# Binding the strand surface of LSm3

The site on the eukaryotic U6 snRNA-associated Sm-like protein LSm3 poses a mixed chemical problem. Its strands and helices present leucines, isoleucines and valines, with charged side chains close by. A binder has to cover nonpolar surface while accommodating groups that are costly to take out of water.

Target sequence: MAELRTIQLPIDLIKLALDEPVLVKLRGNRILKGKLHAYDEHLNMILGNVTESITSVSEDSSLTETKRNVDMLFVRGDGVILVSPSVAP

Starting minibinder, 89 residues: GFSEEELAERLKEFAIKFIKKNFDFDEDFDIKDMKAKMEEDENGRLFFVLQVKNGEEAVFYFLFNPGKGRSFEEFFRELFEDDDPLYLQ

This is the structural model for those sequences.
Amino acid sequence: MAELRTIQLPIDLIKLALDEPVLVKLRGNRILKGKLHAYDEHLNMILGNVTESITSVSEDSSLTETKRNVDMLFVRGDGVILVSPSVAP
Amino acid sequence: GFSEEELAERLKEFAIKFIKKNFDFDEDFDIKDMKAKMEEDENGRLFFVLQVKNGEEAVFYFLFNPGKGRSFEEFFRELFEDDDPLYLQ
């Protein structure tokens, strides 16, 4: 029986995004989109060409989105809620 | 607590909203199927993996990281509150 996948652990899904675009959701309504340069088993990650989006609620209940660009960002794994290896074309 | 079925349904609800909010192809995008599984890594950490399909092709993998010591209710509260800041109001 042929091996169906080289991916045997959930964290190995992130390997598919190595050197590719990835979306990372952090605590505090913080979304990162960037190129995945490196990761480890604790979801610590190094991202390049990052666009960071933060959504907050204003006093009148309207939503405010703040965006910034960062060339290189280290992401602490303990703050990661979600990783999406596929960024739609 | 949550049943596996209830958990999968909540993750699917999140994914639909998240895709429409964070990716720019929702006008022509049609989600045909979503599959969710709980997976465990070799360090005993639990992850939720959600595969989203458009037709027969998988177009997204979402790796959700609840973390240790956090209840599923706390994880979902953070997940939905971050994605929809008015969720708890």

Every structure and outcome here is computed, and none is measured. Each round mutates the baseline, the best design so far. Mutated positions always belong to the binder.

## Phe62 to Leu

The way I read the prediction, Phe62 to Leu is a gain for binding. On the binder's third strand, Phe62 lies against target Leu82 and Ser84, whereas leucine touches only Leu82. Binder Lys21 gains a hydrogen bond to target Thr55, and binder Asp82 loses its salt bridge to target Lys25. A smaller aliphatic group may let the surfaces settle better. This becomes the baseline.

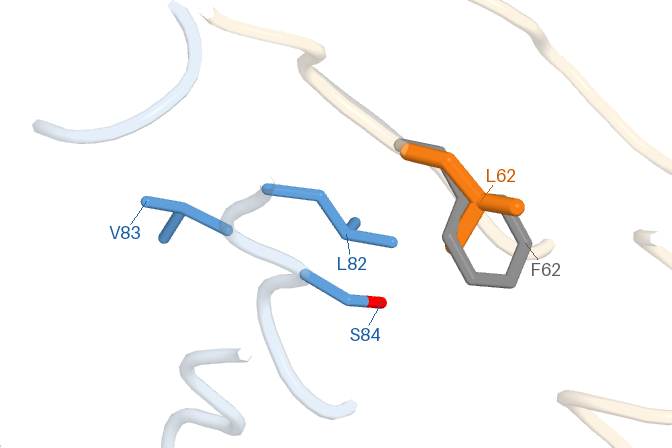
Phe62 to Leu beside target Leu82, Val83 and Ser84, with the old side chain gray, the new one orange and target residues blue. Dashes in these pictures mark polar contacts in a single prediction; the description keeps to bonds found in a majority of the models.

## Asn65 to Ser

Predicted affinity for the Asn65 to Ser variant goes down. Both residues on this strand pair backbone to backbone with target Ile81, but only asparagine also contacts target Leu43 and hydrogen-bonds to the Val80 backbone. Serine is probably too short, so Asn65 stays.

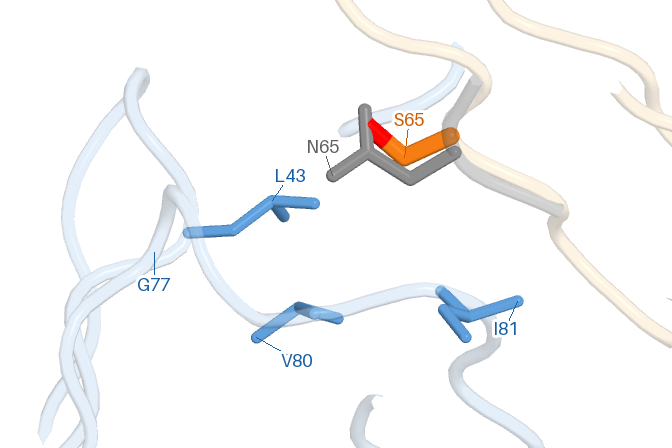
Asn65 to Ser near target Leu43, Val80 and Ile81.

## Glu13 to Lys

Glu13 to Lys, placed in the baseline, leaves modelled binding about where it was. Neither side chain makes lasting contact with the target from this spot on the first helix, which likely explains why reversing the charge matters so little. Glu13 is retained.

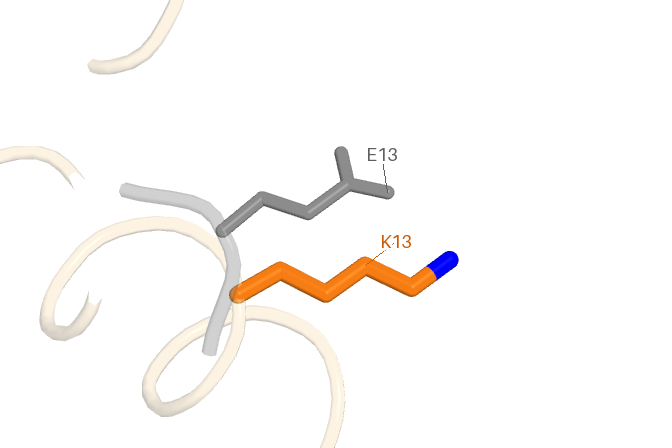
Glu13 to Lys, with no target residue near enough to draw.

## Phe64 to Trp

Introduced into this binder, Phe64 to Trp severely impairs predicted binding. Phe64 rests on target Leu82 from the third strand, while the variant has no reliable bound structure. The larger indole may not fit between the paired strands' side chains. The baseline stands.

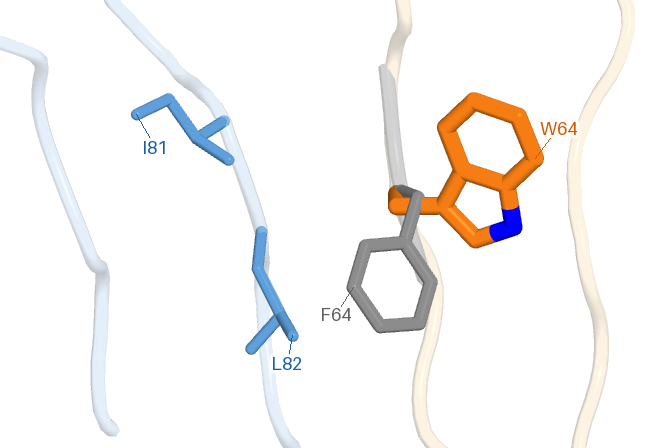
Phe64 to Trp beside target Ile81 and Leu82.

## Leu79 to Pro and Asp82 to Gln

With Leu79 to Pro and Asp82 to Gln, the binder is expected to grip far more loosely. Leu79, in the second helix, only grazes target Lys25 and Ile81, and loop residue Asp82 brushes target Asn29. The variant cannot be placed with confidence. Proline could disrupt the helix, but the effects are not separable. Both are dropped.

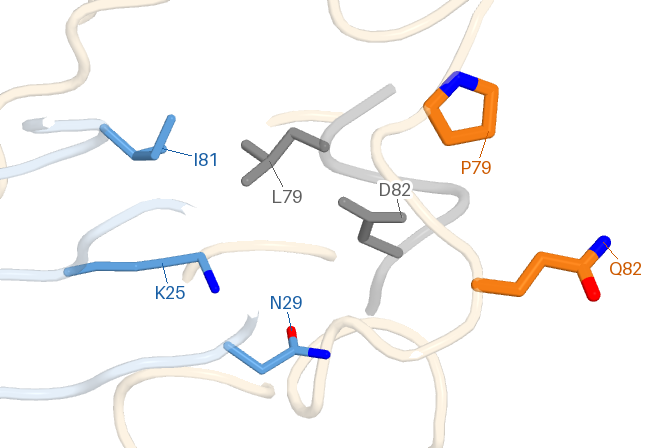
Leu79 to Pro and Asp82 to Gln, overlaid on the earlier pose near target Lys25, Asn29 and Ile81.

## Leu63 to Ile

The modelled interaction is essentially unaffected by Leu63 to Ile. This third-strand position keeps its backbone hydrogen bond to target Val83 and its contact with Ile14, and isoleucine also reaches target Leu13 and Pro85. Either aliphatic shape seems to suit this nonpolar patch. Leucine stays.

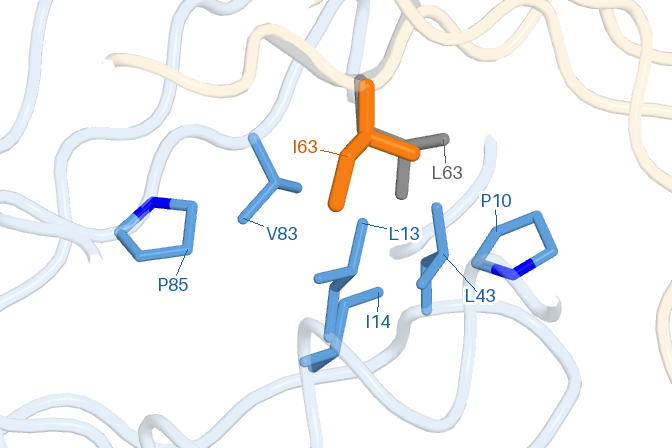
Leu63 to Ile among target Leu13, Ile14, Val83 and Pro85.

## Leu79 to Arg and Asp82 to Glu

I read Leu79 to Arg with Asp82 to Glu as a large predicted loss. Their light contacts with target Lys25, Ile81 and Asn29 give way to an uncertain binding mode. Arginine may be repelled by target Lys25 and Arg27, or Leu79 may support the binder's own fold, though glutamate could also contribute. Neither is kept.

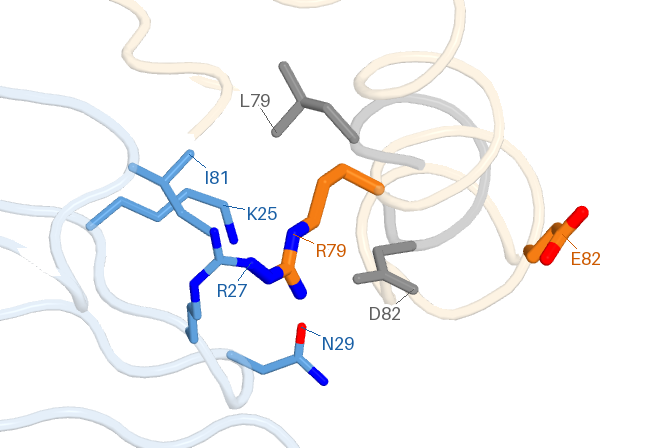
Leu79 to Arg and Asp82 to Glu near target Lys25, Arg27, Asn29 and Ile81.

## Leu63 to Ser and Arg70 to Asn

Predicted affinity falls sharply with Leu63 to Ser and Arg70 to Asn. In the baseline, Leu63 covers target Ile14, and loop residue Arg70 sits near the like charge of target Arg27. No dependable complex emerges for the variant. Small, polar serine plausibly leaves the nonpolar patch uncovered, although it is not tested alone. Both are discarded.

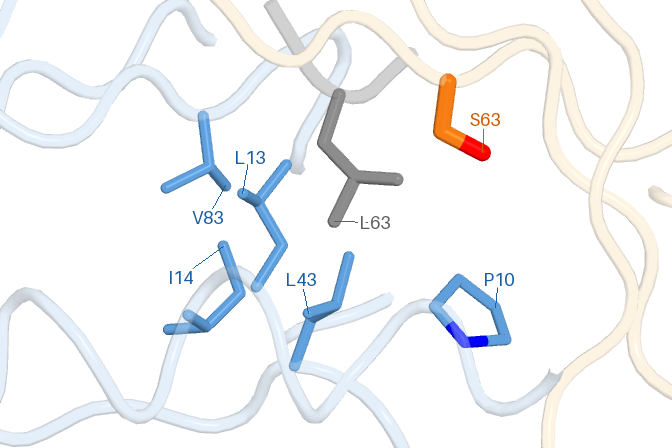
Leu63 to Ser, overlaid on the earlier pose near target Pro10, Leu13, Ile14 and Val83.

## Phe18 to Met

Phe18 to Met shifts computed binding very unfavorably. From the first helix, the ring spans target Leu23, Lys25, Ile31 and Leu82, while the methionine variant finds no convincing placement. A flexible chain apparently cannot replace that broad, rigid face. Phe18 remains.

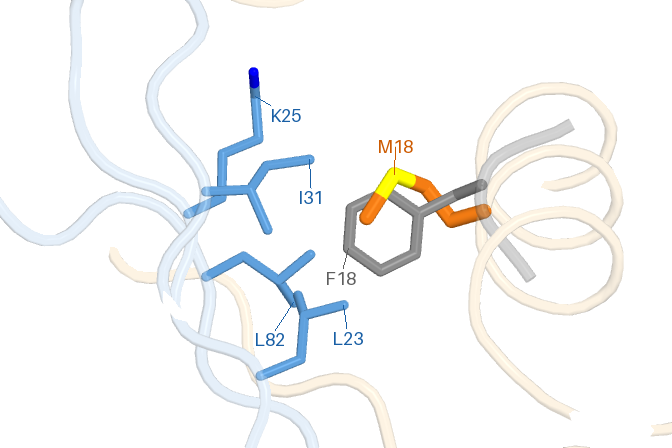
Phe18 to Met against target Leu23, Lys25, Ile31 and Leu82.

## Arg70 to Val

Arg70 to Val has no appreciable effect on predicted binding. Valine removes the like-charge pairing with target Arg27 but forms no steady contact of its own. The repulsion is perhaps weak in a loop where water can screen it. Arg70 is carried on.

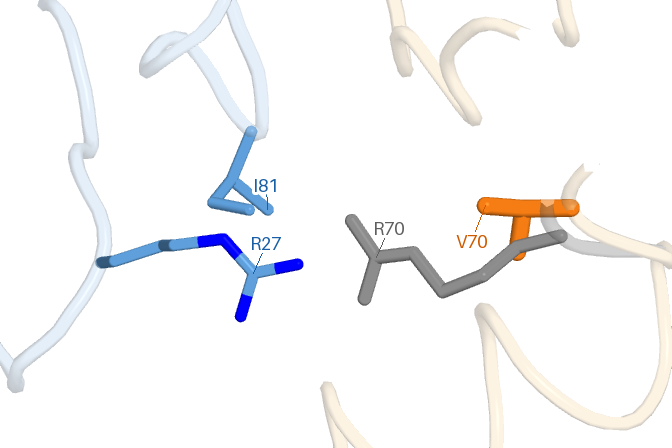
Arg70 to Val near target Arg27 and Ile81.

## Phe14 to Lys and Glu42 to Arg

Once Phe14 to Lys and Glu42 to Arg are made, the modelled grip is much looser. Phe14, in the first helix, lies on target Leu82, and loop residue Glu42 skims target Leu9. The variant's placement is unresolved. A charge against Leu82 is the likelier cause, but the pairing leaves this open. The baseline is unchanged.

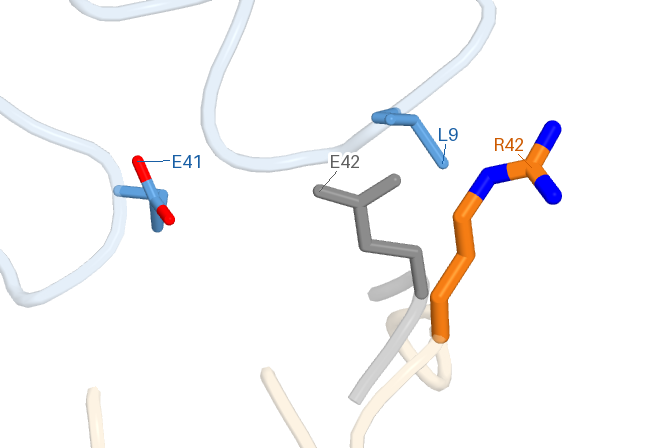
Glu42 to Arg near target Leu9 and Glu41.

## Phe75 to Asn and Asp82 to Asn

The predicted interaction suffers badly with Phe75 to Asn and Asp82 to Asn. Phe75 covers target Ile81 from the second helix, whereas Asp82 hardly meets target Asn29. No trustworthy complex results. Losing the nonpolar cover is a reasonable but unproven explanation. Neither mutation is adopted.

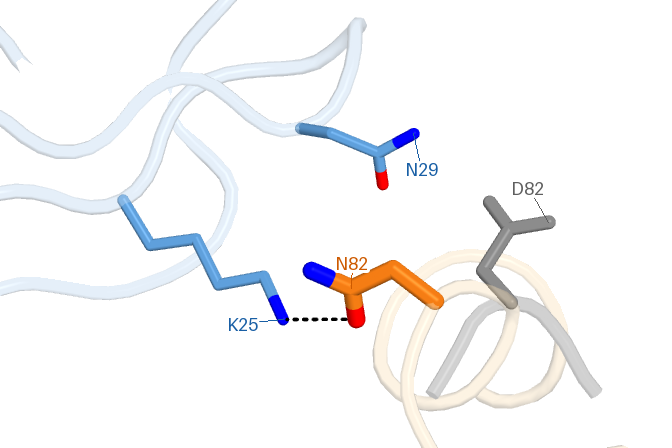
Asp82 to Asn near target Lys25 and Asn29.

## Phe23 to Asn and Asp82 to Trp

As I see it, Phe23 to Asn with Asp82 to Trp is a predicted loss. Loop residue Phe23 presses on target Leu23 and Ser86, but asparagine merely grazes Leu23 and Lys33. Tryptophan only brushes target Arg27 and Asn29, and binder Lys21 loses its bond to target Thr55. The new ring seemingly fails to repay the lost packing. Both are set aside.

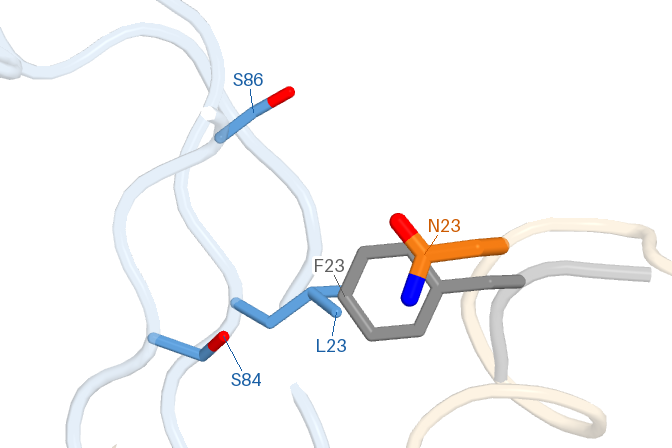
Phe23 to Asn beside target Leu23, Ser84 and Ser86.

## Asp82 to Pro and Tyr87 to Arg

Predicted affinity goes up with Asp82 to Pro and Tyr87 to Arg. Where aspartate scarcely reached target Asn29, proline nestles against Asn29 and Val57. Loop position 87 has no steady contact before or after. The binder also shifts: its Phe18 trades target Lys25 for Ser84, and its Phe23 moves from target Leu23 to Pro85 and Val87. Proline may stiffen the loop while adding nonpolar contact, but an indirect role for arginine cannot be excluded. Both enter the baseline.

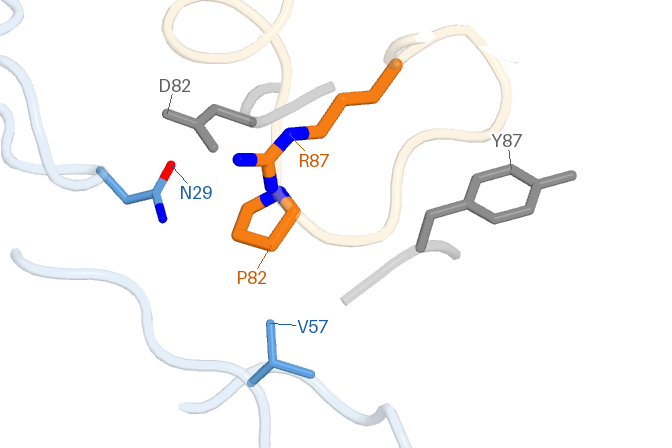
Asp82 to Pro and Tyr87 to Arg, with the old binder overlaid on the new pose near target Asn29 and Val57.

## Tyr61 to Ile and Arg70 to Lys

Tyr61 to Ile with Arg70 to Lys moves modelled binding far in the unfavorable direction. On the third strand, isoleucine retains tyrosine's contact with target Leu13 and adds a backbone hydrogen bond to Ser84. Lysine loses the packing that Arg70 now makes on target Arg27. The binder shifts again, reversing the recent moves of its Phe18 and Phe23. That may contribute, but the contacts do not explain so large a drop. Neither is kept.

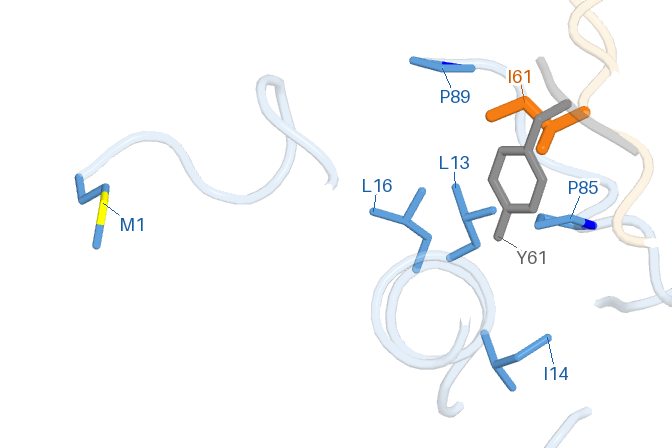
Tyr61 to Ile near target Leu13, Ile14, Pro85 and Pro89.

## Phe64 to Tyr

Phe64 to Tyr greatly impairs predicted binding. Phenylalanine still sits on target Leu82, and adding just a hydroxyl leaves no credible bound arrangement. Together with the tryptophan result, this suggests a snug site that rejects extra bulk or polarity. Phe64 stays.

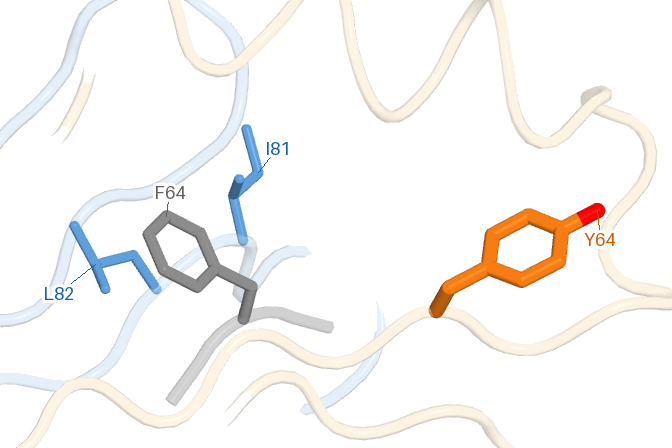
Phe64 to Tyr, overlaid on the earlier pose beside target Ile81 and Leu82.

## Leu62 to Ile and Glu78 to Asp

With Leu62 to Ile and Glu78 to Asp, the binder is expected to grip more tightly. Isoleucine keeps the contacts leucine now has with target Leu82 and Ser84. In the second helix, Glu78 lies against target Arg27 and Ile81 and hydrogen-bonds to the Gly28 backbone. Aspartate gives up that bond, keeps Ile81 and forms a salt bridge with Arg27. Binder Arg45 also gains a hydrogen bond to target His42. The charge pair and isoleucine's preference for strands could each help. Both are kept.

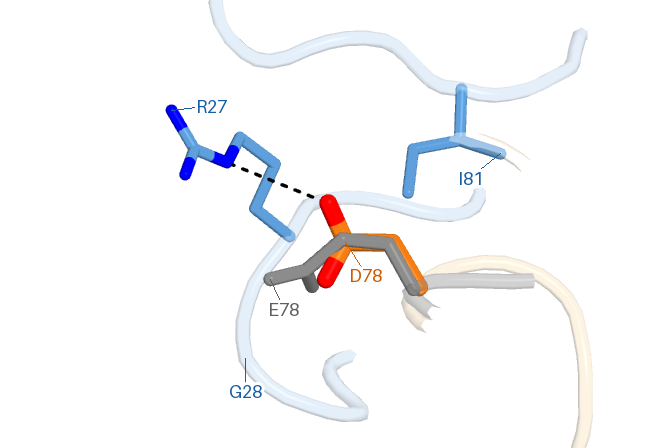
Glu78 to Asp near target Arg27, Gly28 and Ile81.

## What the predictions favor on LSm3

The best design carries Ile62, Asp78, Pro82 and Arg87. It is predicted to bind far better than the start, with a confidently modelled interface.

Final sequence: GFSEEELAERLKEFAIKFIKKNFDFDEDFDIKDMKAKMEEDENGRLFFVLQVKNGEEAVFYILFNPGKGRSFEEFFRDLFEPDDPLRLQ

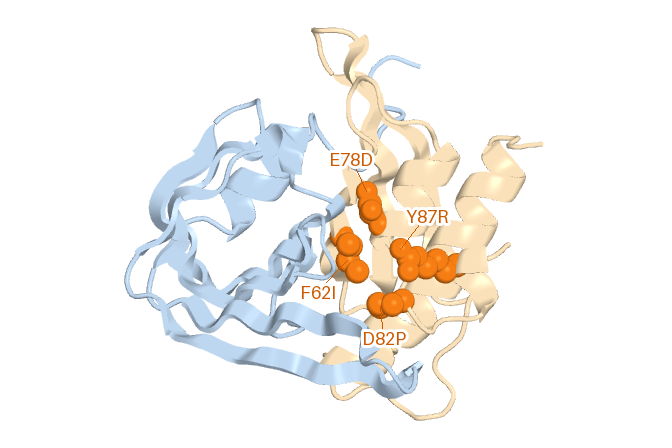
The final complex, with the target pale blue, the binder pale orange and side chains that differ from the start as orange spheres.

The predictions favor a binder strand paired with target Ile81 and Val83, with Asn65 reaching the target's Val80 backbone. Around target Leu82, they favor phenylalanine at binder positions 18 and 64 and a branched aliphatic residue at 62. Binder position 63 takes leucine or isoleucine against target Ile14.

Evidence from paired mutations is less certain. It supports keeping binder Phe14, Phe23, Tyr61, Phe75 and Leu79, with Asp78 facing target Arg27 and Pro82 against target Asn29 and Val57. Binder positions 13 and 70 tolerate the single changes tried.

The models argue against enlarging Phe64, shortening Asn65, replacing the Phe18 ring with a flexible chain and, more tentatively, putting polar or charged groups on the target's nonpolar patches.